A phenylalanine sits in a loop on our target, close to a helix bearing leucine and isoleucine side chains. The target is a Mug135-like C-terminal domain-containing protein from Laccaria, and the binder is a nanobody, numbered sequentially along its chain. Every structure and binding change we discuss comes from computation, with nothing measured.

Here is the target: MEFLFSSRQTGLLQQIRRSQQQIYRLQANFARRRNAASGDGSASPFITVCFINGDDPTAKGLPPLQSVADVDNLSEADAMAYLTGYGFKDVPDDAVTRRGLIKIAIGSFEVLER

And the starting nanobody: QVQLAETGGGLVQPGGARTLSCAASESISKVLLMGWYRQAPGKPRELVAEIIFDIILDYGDSLKGRFTISRDNAANTVNLQMNNLAPEDTALYYCNAIILRGEGFDAYWGQGTQVTVSS

A model of the two together, with the target as the first chain:
């Protein structure tokens, strides 16, 4: 019954969802760019990069990632939860590569070659 | 060493479209992040779009939804579809790839492909 009600209401809900997704992406990009300027995070702690759905990882019970060392020290379960929240489907089996993906996702990687 | 090869640049009229392609010389499984940047003369390099696997991380703020990044894993390419081009889009467009090497990250840049928008 309700599925036949307003196509205008369905269109407005889709527009609201698209706007929320754009806002989440912009917020995550701001955090990533800020973190990219923070080296390894030891002197200038990384700020939170929220998940693709807008969730704060620490509000979901995950350990905060304020430095490269924090990423390297994640348990496998927490590393997988971070990767899932950032939208990765088929993660590598290698633990070093998984941490590398998390570092990229939070903007905490350094460019070594040009 | 990873080699990146950009194609698809050239002259285009205002309102026109272009697809840029960036081919990587190594398997995509080693390339964690790929993206497009551009640099106009006298301006800083700016992000156009970046993608990790098939997840779009960002588009540059100035693009106004006119550009779309996509990844073709079978071809090891990342493509940039550019629509409704304007003179302010004139720039040297660079492909970038980030690869995990041991505990560090290596970045590679292509030579760039020129896109020139003029009447």
């Amino acid at each position: 019954m309700e599925f036949l009600f307003s196509s205008r209401q369905t269109g407005l809900l889709q527009q609201i969802r698209r706007s929320q997704q754009q806002i989440y992406r912009l917020q995550a990009n701001f955090a990533r760019r800020r973190n990219a300027a923070s080296g390894d995070g030891s002197a200038s702690p990384f700020i939170t990069v929220c998940f693709i759905n807008g969730d704060d990882p620490t509000a979901k019970g995950l350990p905060p990632l304020q430095s490269v060392a924090d990423v390297d020290n994640l348990s496998e379960a927490d590393a997988m939860a971070y990767l899932t929240g950032y939208g990765f489907k088929d993660v590598p089996d290698d633990a070093v590569t998984r941490r590398g993906l998390i570092k990229i996702a939070i903007g905490s990687f350094e460019v070594l070659e040009r | 060493q990873v080699q990146l090869a950009e194609t698809g640049g050239g002259l285009v009229q205002p309102g026109g479209a272009r697809t840029l392609s960036c081919a990587a010389s190594e398997s995509i499984s080693k390339v964690l992040l790929m993206g497009w940047y551009r640099q106009a003369p006298g301006k800083p390099r700016e992000l156009v779009a970046e993608i990790i696997f098939d997840i779009i991380l960002d588009y540059g703020d100035s693009l106004k939804g006119r550009f779309t990044i996509s990844r073709d894993n079978a071809a090891n390419t990342v493509n940039l579809q550019m629509n409704n081009l304007a003179p302010e889009d004139t720039a040297l467009y660079y492909c970038n790839a980030i690869i995990l090497r041991g505990e560090g990250f290596d970045a590679y840049w292509g030579q760039g492909t020129q896109v020139t928008v003029s009447s």

At the outset, the binder's CDR2 covers that phenylalanine, target Phe88, while CDR1 and CDR3 lie along the helix around target Ile104. Each mutant is built on, and compared with, the best design so far, which we call the template.

## Mutant 1: D58Q

Modeling suggests that, upon D58Q, the binder loses affinity. Asp58 in CDR2 hydrogen-bonds to target Asn29 and forms a salt bridge with target Arg33. The mutant cannot be placed reliably, but losing the negative charge is a plausible cause.

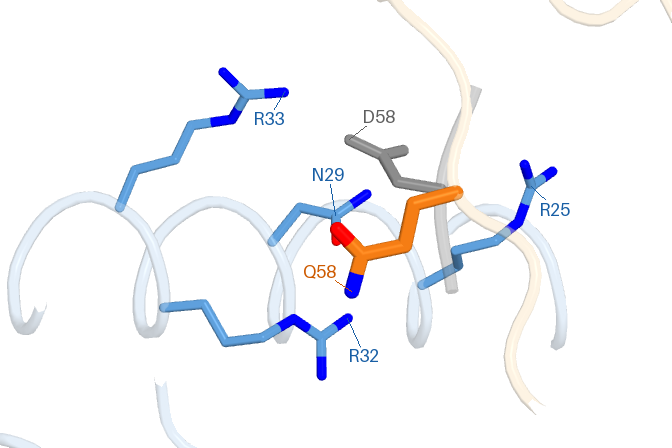
D58Q, overlaid on the earlier pose near target Asn29 and Arg33, with the old side chain gray, the new one orange and target residues blue. These views use one predicted model apiece and draw its polar contacts as dashes; the discussion ignores those that don't recur across predictions.

## Mutant 2: F105V+A107T

As for F105V+A107T, predicted binding suffers. In CDR3, Phe105 rests against target Gly100, Lys103, Ile104 and Phe109, whereas Ala107 only grazes the target's tail. Valine may be too small to replace the ring, though the pose is uncertain and either mutation could be responsible.

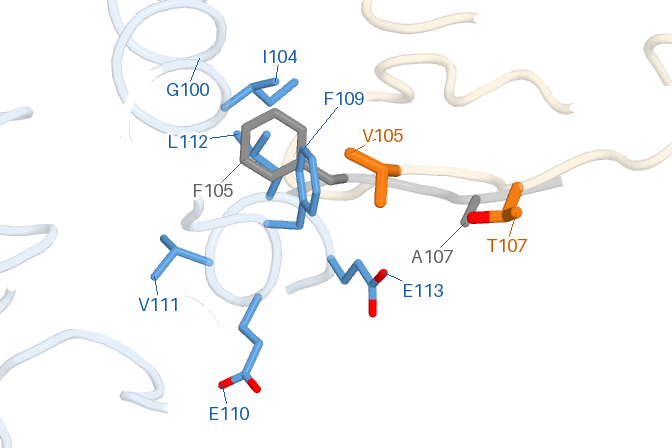
F105V+A107T near target Ile104, Phe109 and Val111.

## Mutant 3: I52L

According to the prediction, the I52L mutant binds far better than the template. Leucine keeps this CDR2 position's contacts with target Phe88, Leu101 and Ile104, and also reaches Ala105. Nearby, binder Phe53 gains target Pro92, and binder Asp54 hydrogen-bonds to the backbone of target Lys89 and Asp90. Moving the branch one carbon outward seems to seat the whole loop better. This becomes our template.

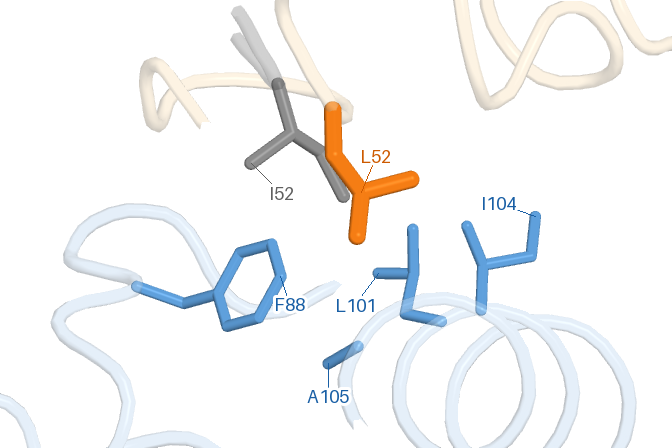
I52L among target Phe88, Leu101, Ile104 and Ala105.

## Mutant 4: L52H+N96S+A107I

With L52H+N96S+A107I in place, the binder is predicted to fall far short of the template. No dependable pose emerges. In CDR3, Asn96 and Ala107 have little or no target contact, so suspicion falls on putting a polar histidine into Leu52's hydrophobic pocket.

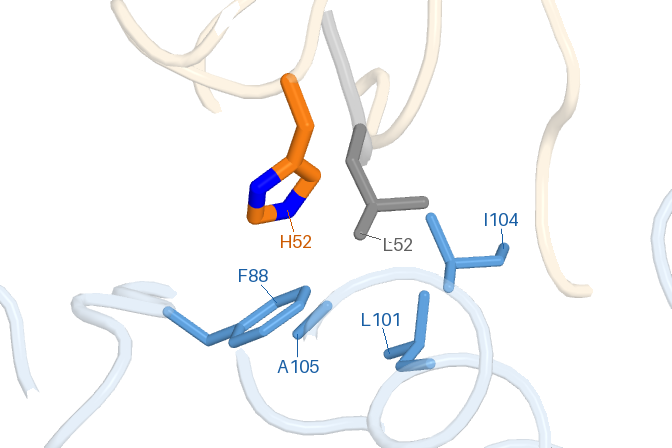
L52H beside target Phe88, Leu101 and Ile104.

## Mutant 5: L33I+D54A+I55V

Between the template and L33I+D54A+I55V, the better predicted binder is the template, by far. Leu33 in CDR1 touches target Ile104, and Ile55 in CDR2 touches target Gly87 and Phe88. Alanine cannot make Asp54's side-chain hydrogen bonds, which may matter, but the mutant's placement is unresolved.

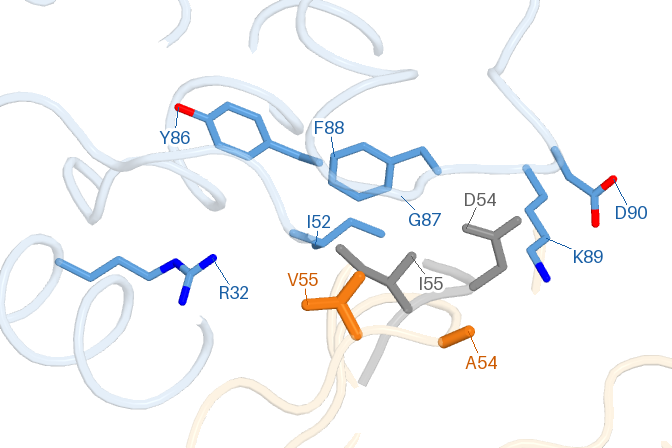
D54A and I55V along target Gly87, Phe88, Lys89 and Asp90.

## Mutant 6: A107E

Modeling suggests that A107E costs the binder a great deal of affinity. Ala107 has no consistent partner, while glutamate forms a salt bridge with target Arg114. The contacts do not explain the loss; a new ion pair is no guarantee of improvement.

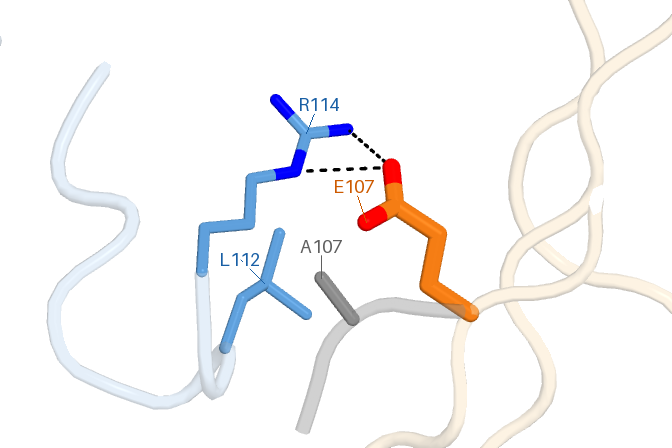
A107E near target Leu112 and Arg114.

## Mutant 7: L32S+L52Y+L57H

For L32S+L52Y+L57H, predicted binding suffers badly. Leu32 in CDR1 joins Leu52 against target Leu101 and Ile104, while Leu57 in CDR2 is peripheral. Serine may leave a gap and tyrosine may crowd the pocket, but without a trustworthy pose we cannot tell.

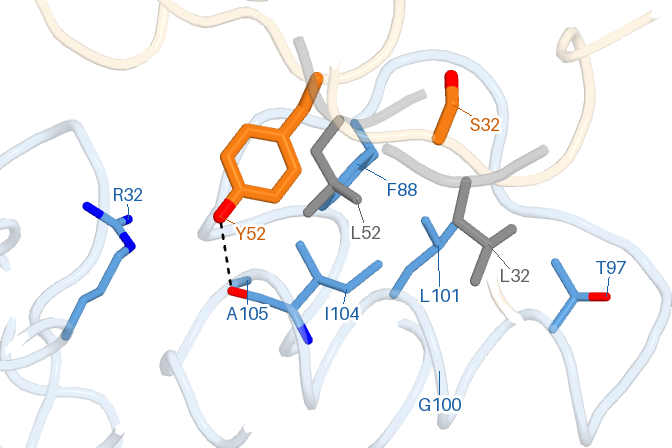
L32S and L52Y around target Phe88, Leu101 and Ile104.

## Mutant 8: F53Y+I55V

The prediction has F53Y+I55V binding better than the template. Tyr53 keeps phenylalanine's contacts with target Phe88, Asp90, Pro92 and Leu101, and Val55 keeps isoleucine's with target Gly87 and Phe88. Unchanged partners leave the gain unexplained, and neither mutation can claim it alone. We carry both forward.

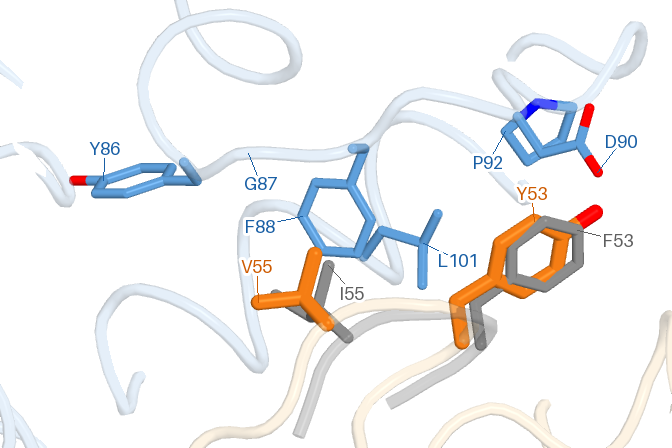
F53Y+I55V beside target Gly87, Phe88, Asp90 and Pro92.

## Mutant 9: D106N

With D106N in place, the binder is expected to roughly match the template. Asp106 in CDR3 brushes target Leu112, and asparagine just as lightly brushes Val111, Leu112 and Arg114. The charge seems dispensable here, and we keep the template.

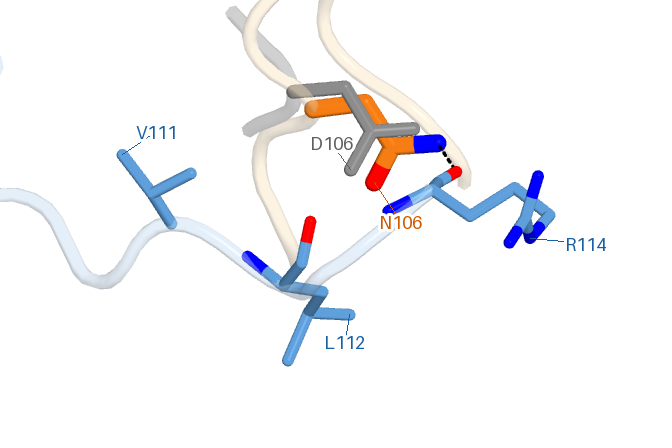
D106N near target Val111, Leu112 and Arg114.

## Mutant 10: A107E

Between the current template and its A107E mutant, the prediction favors neither. Alanine skims target Val111, and glutamate finds no lasting partner. The same mutation was costly on the previous template, so its effect appears to depend on context. Ala107 stays.

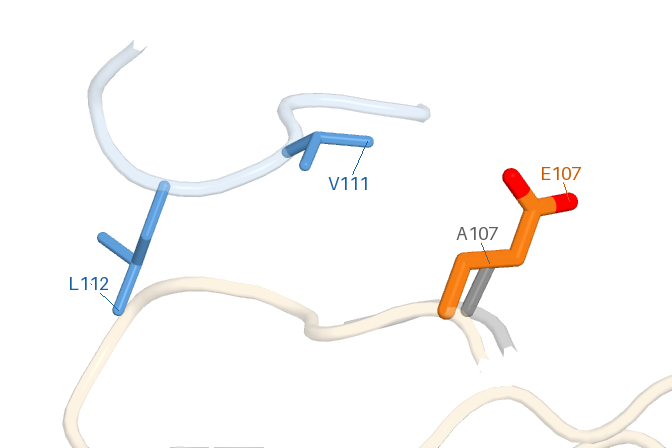
A107E near target Val111 and Leu112.

## Mutant 11: Y53E+D54Y+F105Y

Modeling suggests that, upon Y53E+D54Y+F105Y, affinity drops sharply. This replaces Tyr53's ring with a charge near target Asp90, removes Asp54's hydrogen-bonding carboxylate, and adds a hydroxyl to Phe105. Any of these could hurt, and no convincing pose separates them.

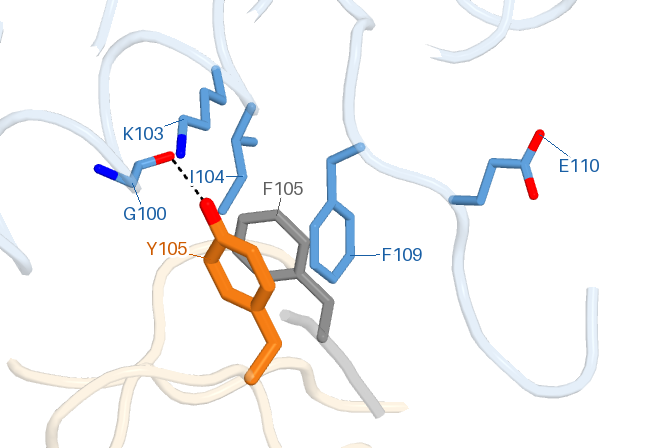
F105Y beside target Gly100, Lys103, Ile104 and Phe109.

## Mutant 12: D54F

When it comes to D54F, predicted binding suffers greatly. Asp54's hydrogen bonds to the backbone of target Lys89 and Asp90 disappear, and phenylalanine finds no stable contact. A salt bridge from binder Arg45 to target Glu113 appears without rescuing it. This spot apparently needs a hydrogen-bond acceptor.

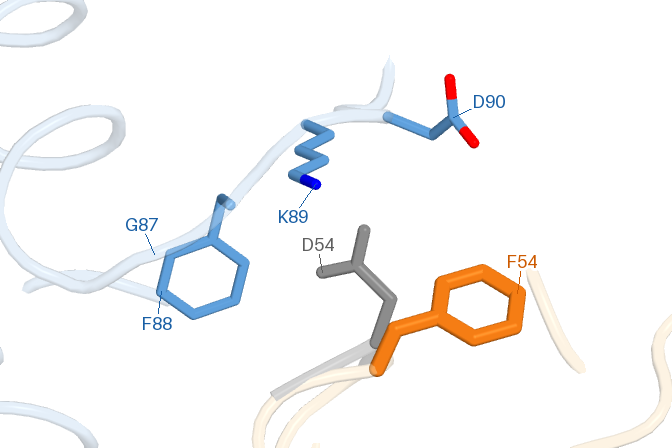
D54F beside target Phe88, Lys89 and Asp90.

## Mutant 13: L52V

According to the prediction, L52V binds far worse than the template. Valine still touches target Phe88 and Ile104 but loses Leu101 and Ala105, and a new contact between binder Leu57 and target Arg32 does not compensate. Hydrophobicity alone seems insufficient without leucine's reach.

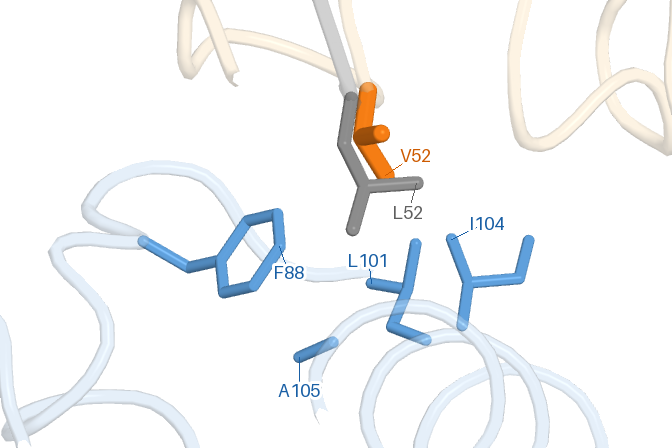
L52V among target Phe88, Leu101, Ile104 and Ala105.

## Mutant 14: S29G+D58E+G104L

With S29G+D58E+G104L in place, the binder is predicted to outbind the template. Glu58 gives up a hydrogen bond to target Asn29 but forms a salt bridge with target Arg33, which Asp58 lacks in this template. Binder positions 29 in CDR1 and 104 in CDR3 make no regular contact before or after, though binder Phe105 gains target Val111. The longer acid may help, but so may altered loop shapes. All three mutations enter the template.

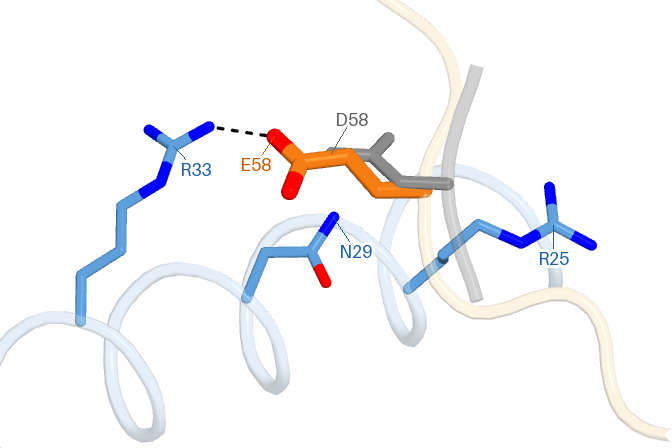
D58E near target Arg25, Asn29 and Arg33.

## Mutant 15: K30Y+Y53F+L57R

Of the template and K30Y+Y53F+L57R, the template is by far the better predicted binder. The mutant's pose is uncertain. It gives up the salt bridge from CDR1's Lys30 to target Asp94, and puts arginine where Leu57 meets target Arg32, inviting repulsion. Phe53 served in earlier templates, so it seems a less likely main cause.

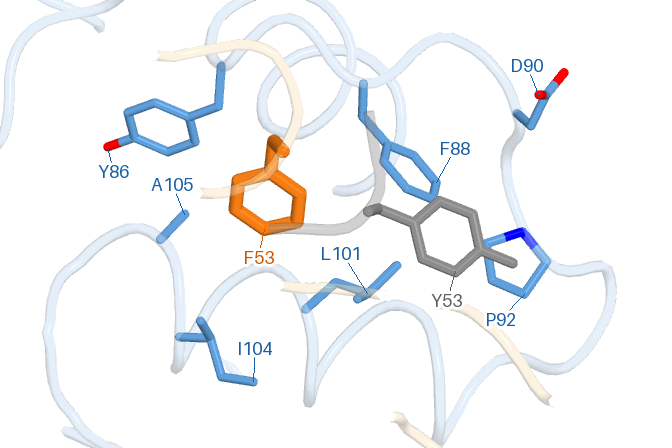
Y53F beside target Phe88, Asp90, Pro92 and Leu101.

## Mutant 16: I98P+G102N

Modeling suggests that I98P+G102N, both in CDR3, weakens binding greatly. Proline loses Ile98's contact with target Val111, while position 102 skims target Val96 either way. Binder Leu33 gains target Phe109, but binder Leu32 and Phe105 both leave target Gly100, and Phe105 also leaves Lys103. Adding proline or removing glycine may distort the loop.

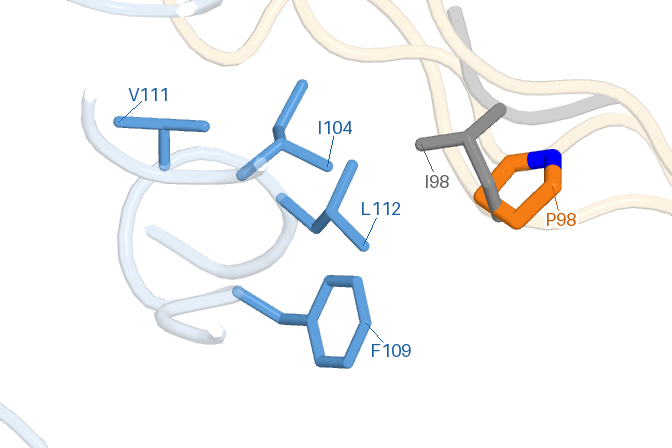
I98P near target Ile104, Phe109 and Val111.

## Mutant 17: F105N

In the case of F105N, predicted binding suffers. Phenylalanine spans target Gly100, Lys103, Ile104, Phe109 and Val111, whereas asparagine only brushes the stretch from Phe109 to Leu112. This single mutation supports the idea that the patch wants a large hydrophobic side chain.

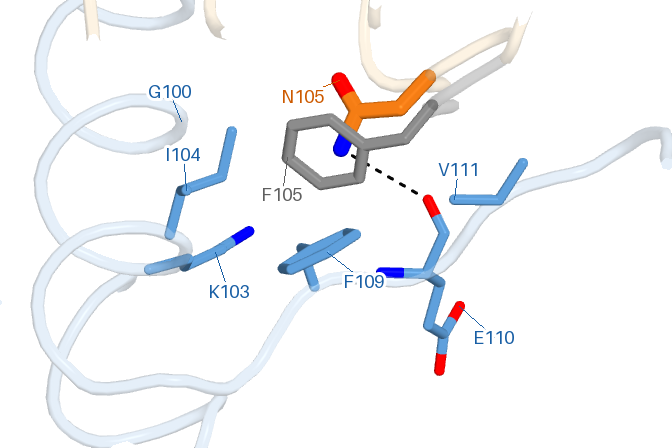
F105N beside target Lys103, Ile104, Phe109 and Val111.

## Mutant 18: L33Y+Y53R+D54E

The prediction places L33Y+Y53R+D54E far below the template. Arg53 loses target Asp90 and Pro92, and Glu54 keeps the backbone hydrogen bond to target Lys89 but not to Asp90. Tyr33 adds target Val111, and binder Ile98 gains target Ile104 and Phe109, yet binder Phe105 loses Ile104 and Val111. Both a looser CDR2 and a displaced Phe105 may contribute.

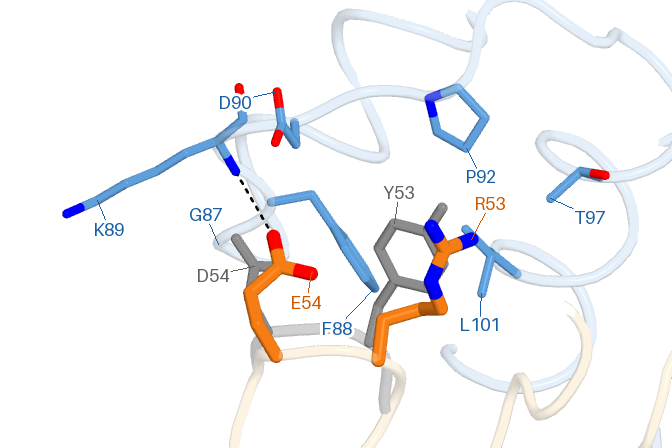
Y53R and D54E along target Phe88, Lys89, Asp90 and Pro92.

## Mutant 19: L33V+L100N+F105K

With L33V+L100N+F105K in place, the binder is expected to trail the template badly. Val33 leaves target Ile104, Asn100 in CDR3 trades leucine's contact with target Val96 for a glance at Thr97, and Lys105 holds nothing consistently. The binder shifts position, probably because so much hydrophobic contact goes at once.

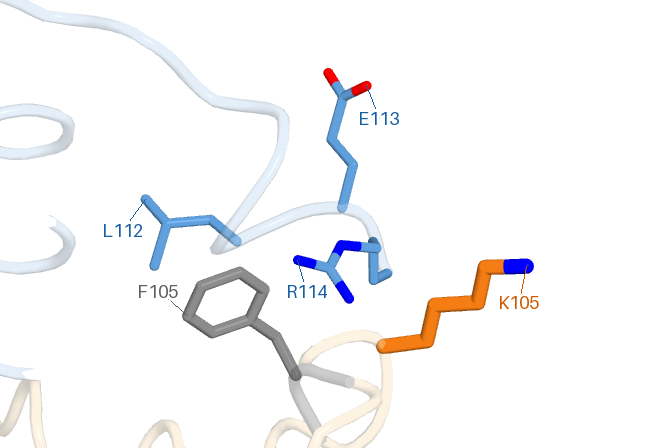
F105K near target Leu112, Glu113 and Arg114, with the old binder overlaid on the new pose.

## What this target wants

The best design is mutant 14, carrying S29G+I52L+F53Y+I55V+D58E+G104L. It is predicted to bind far better than the starting nanobody, with a confidently modeled interface.

Its sequence is: QVQLAETGGGLVQPGGARTLSCAASESIGKVLLMGWYRQAPGKPRELVAEILYDVILEYGDSLKGRFTISRDNAANTVNLQMNNLAPEDTALYYCNAIILRGELFDAYWGQGTQVTVSS

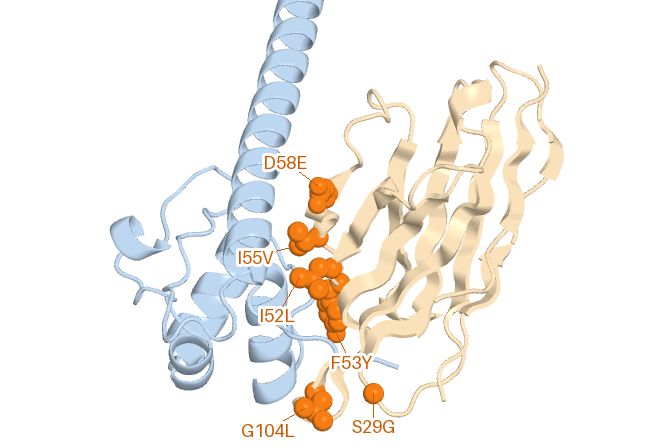
The final complex, with the target pale blue, the binder pale orange and side chains that differ from the start as orange spheres.

The predictions favor closely fitted hydrophobic contact around target Phe88, Leu101 and Ile104. Binder position 52 does best with leucine, ahead of isoleucine and valine. Binder Leu32 and Leu33 flank it, with an aromatic ring at 53 and valine at 55 covering the target's loop, although these are only tested in combinations. In CDR3, phenylalanine at 105 is favored against target Ile104 and Phe109, with binder Ile98 and Leu100 making hydrophobic contacts nearby.

Around this core, the predictions favor binder Asp54 for hydrogen bonding to the backbone of target Lys89 and Asp90, and an acid at binder position 58 facing target Arg33. Binder Lys30 pairs with target Asp94, though its contribution is never isolated.

They argue against shrinking the core side chains or making them polar, against a bulky ring at binder position 54 and, more tentatively, against proline at 98. The changes tried at binder positions 106 and 107 bring no predicted gain, even when they add a salt bridge.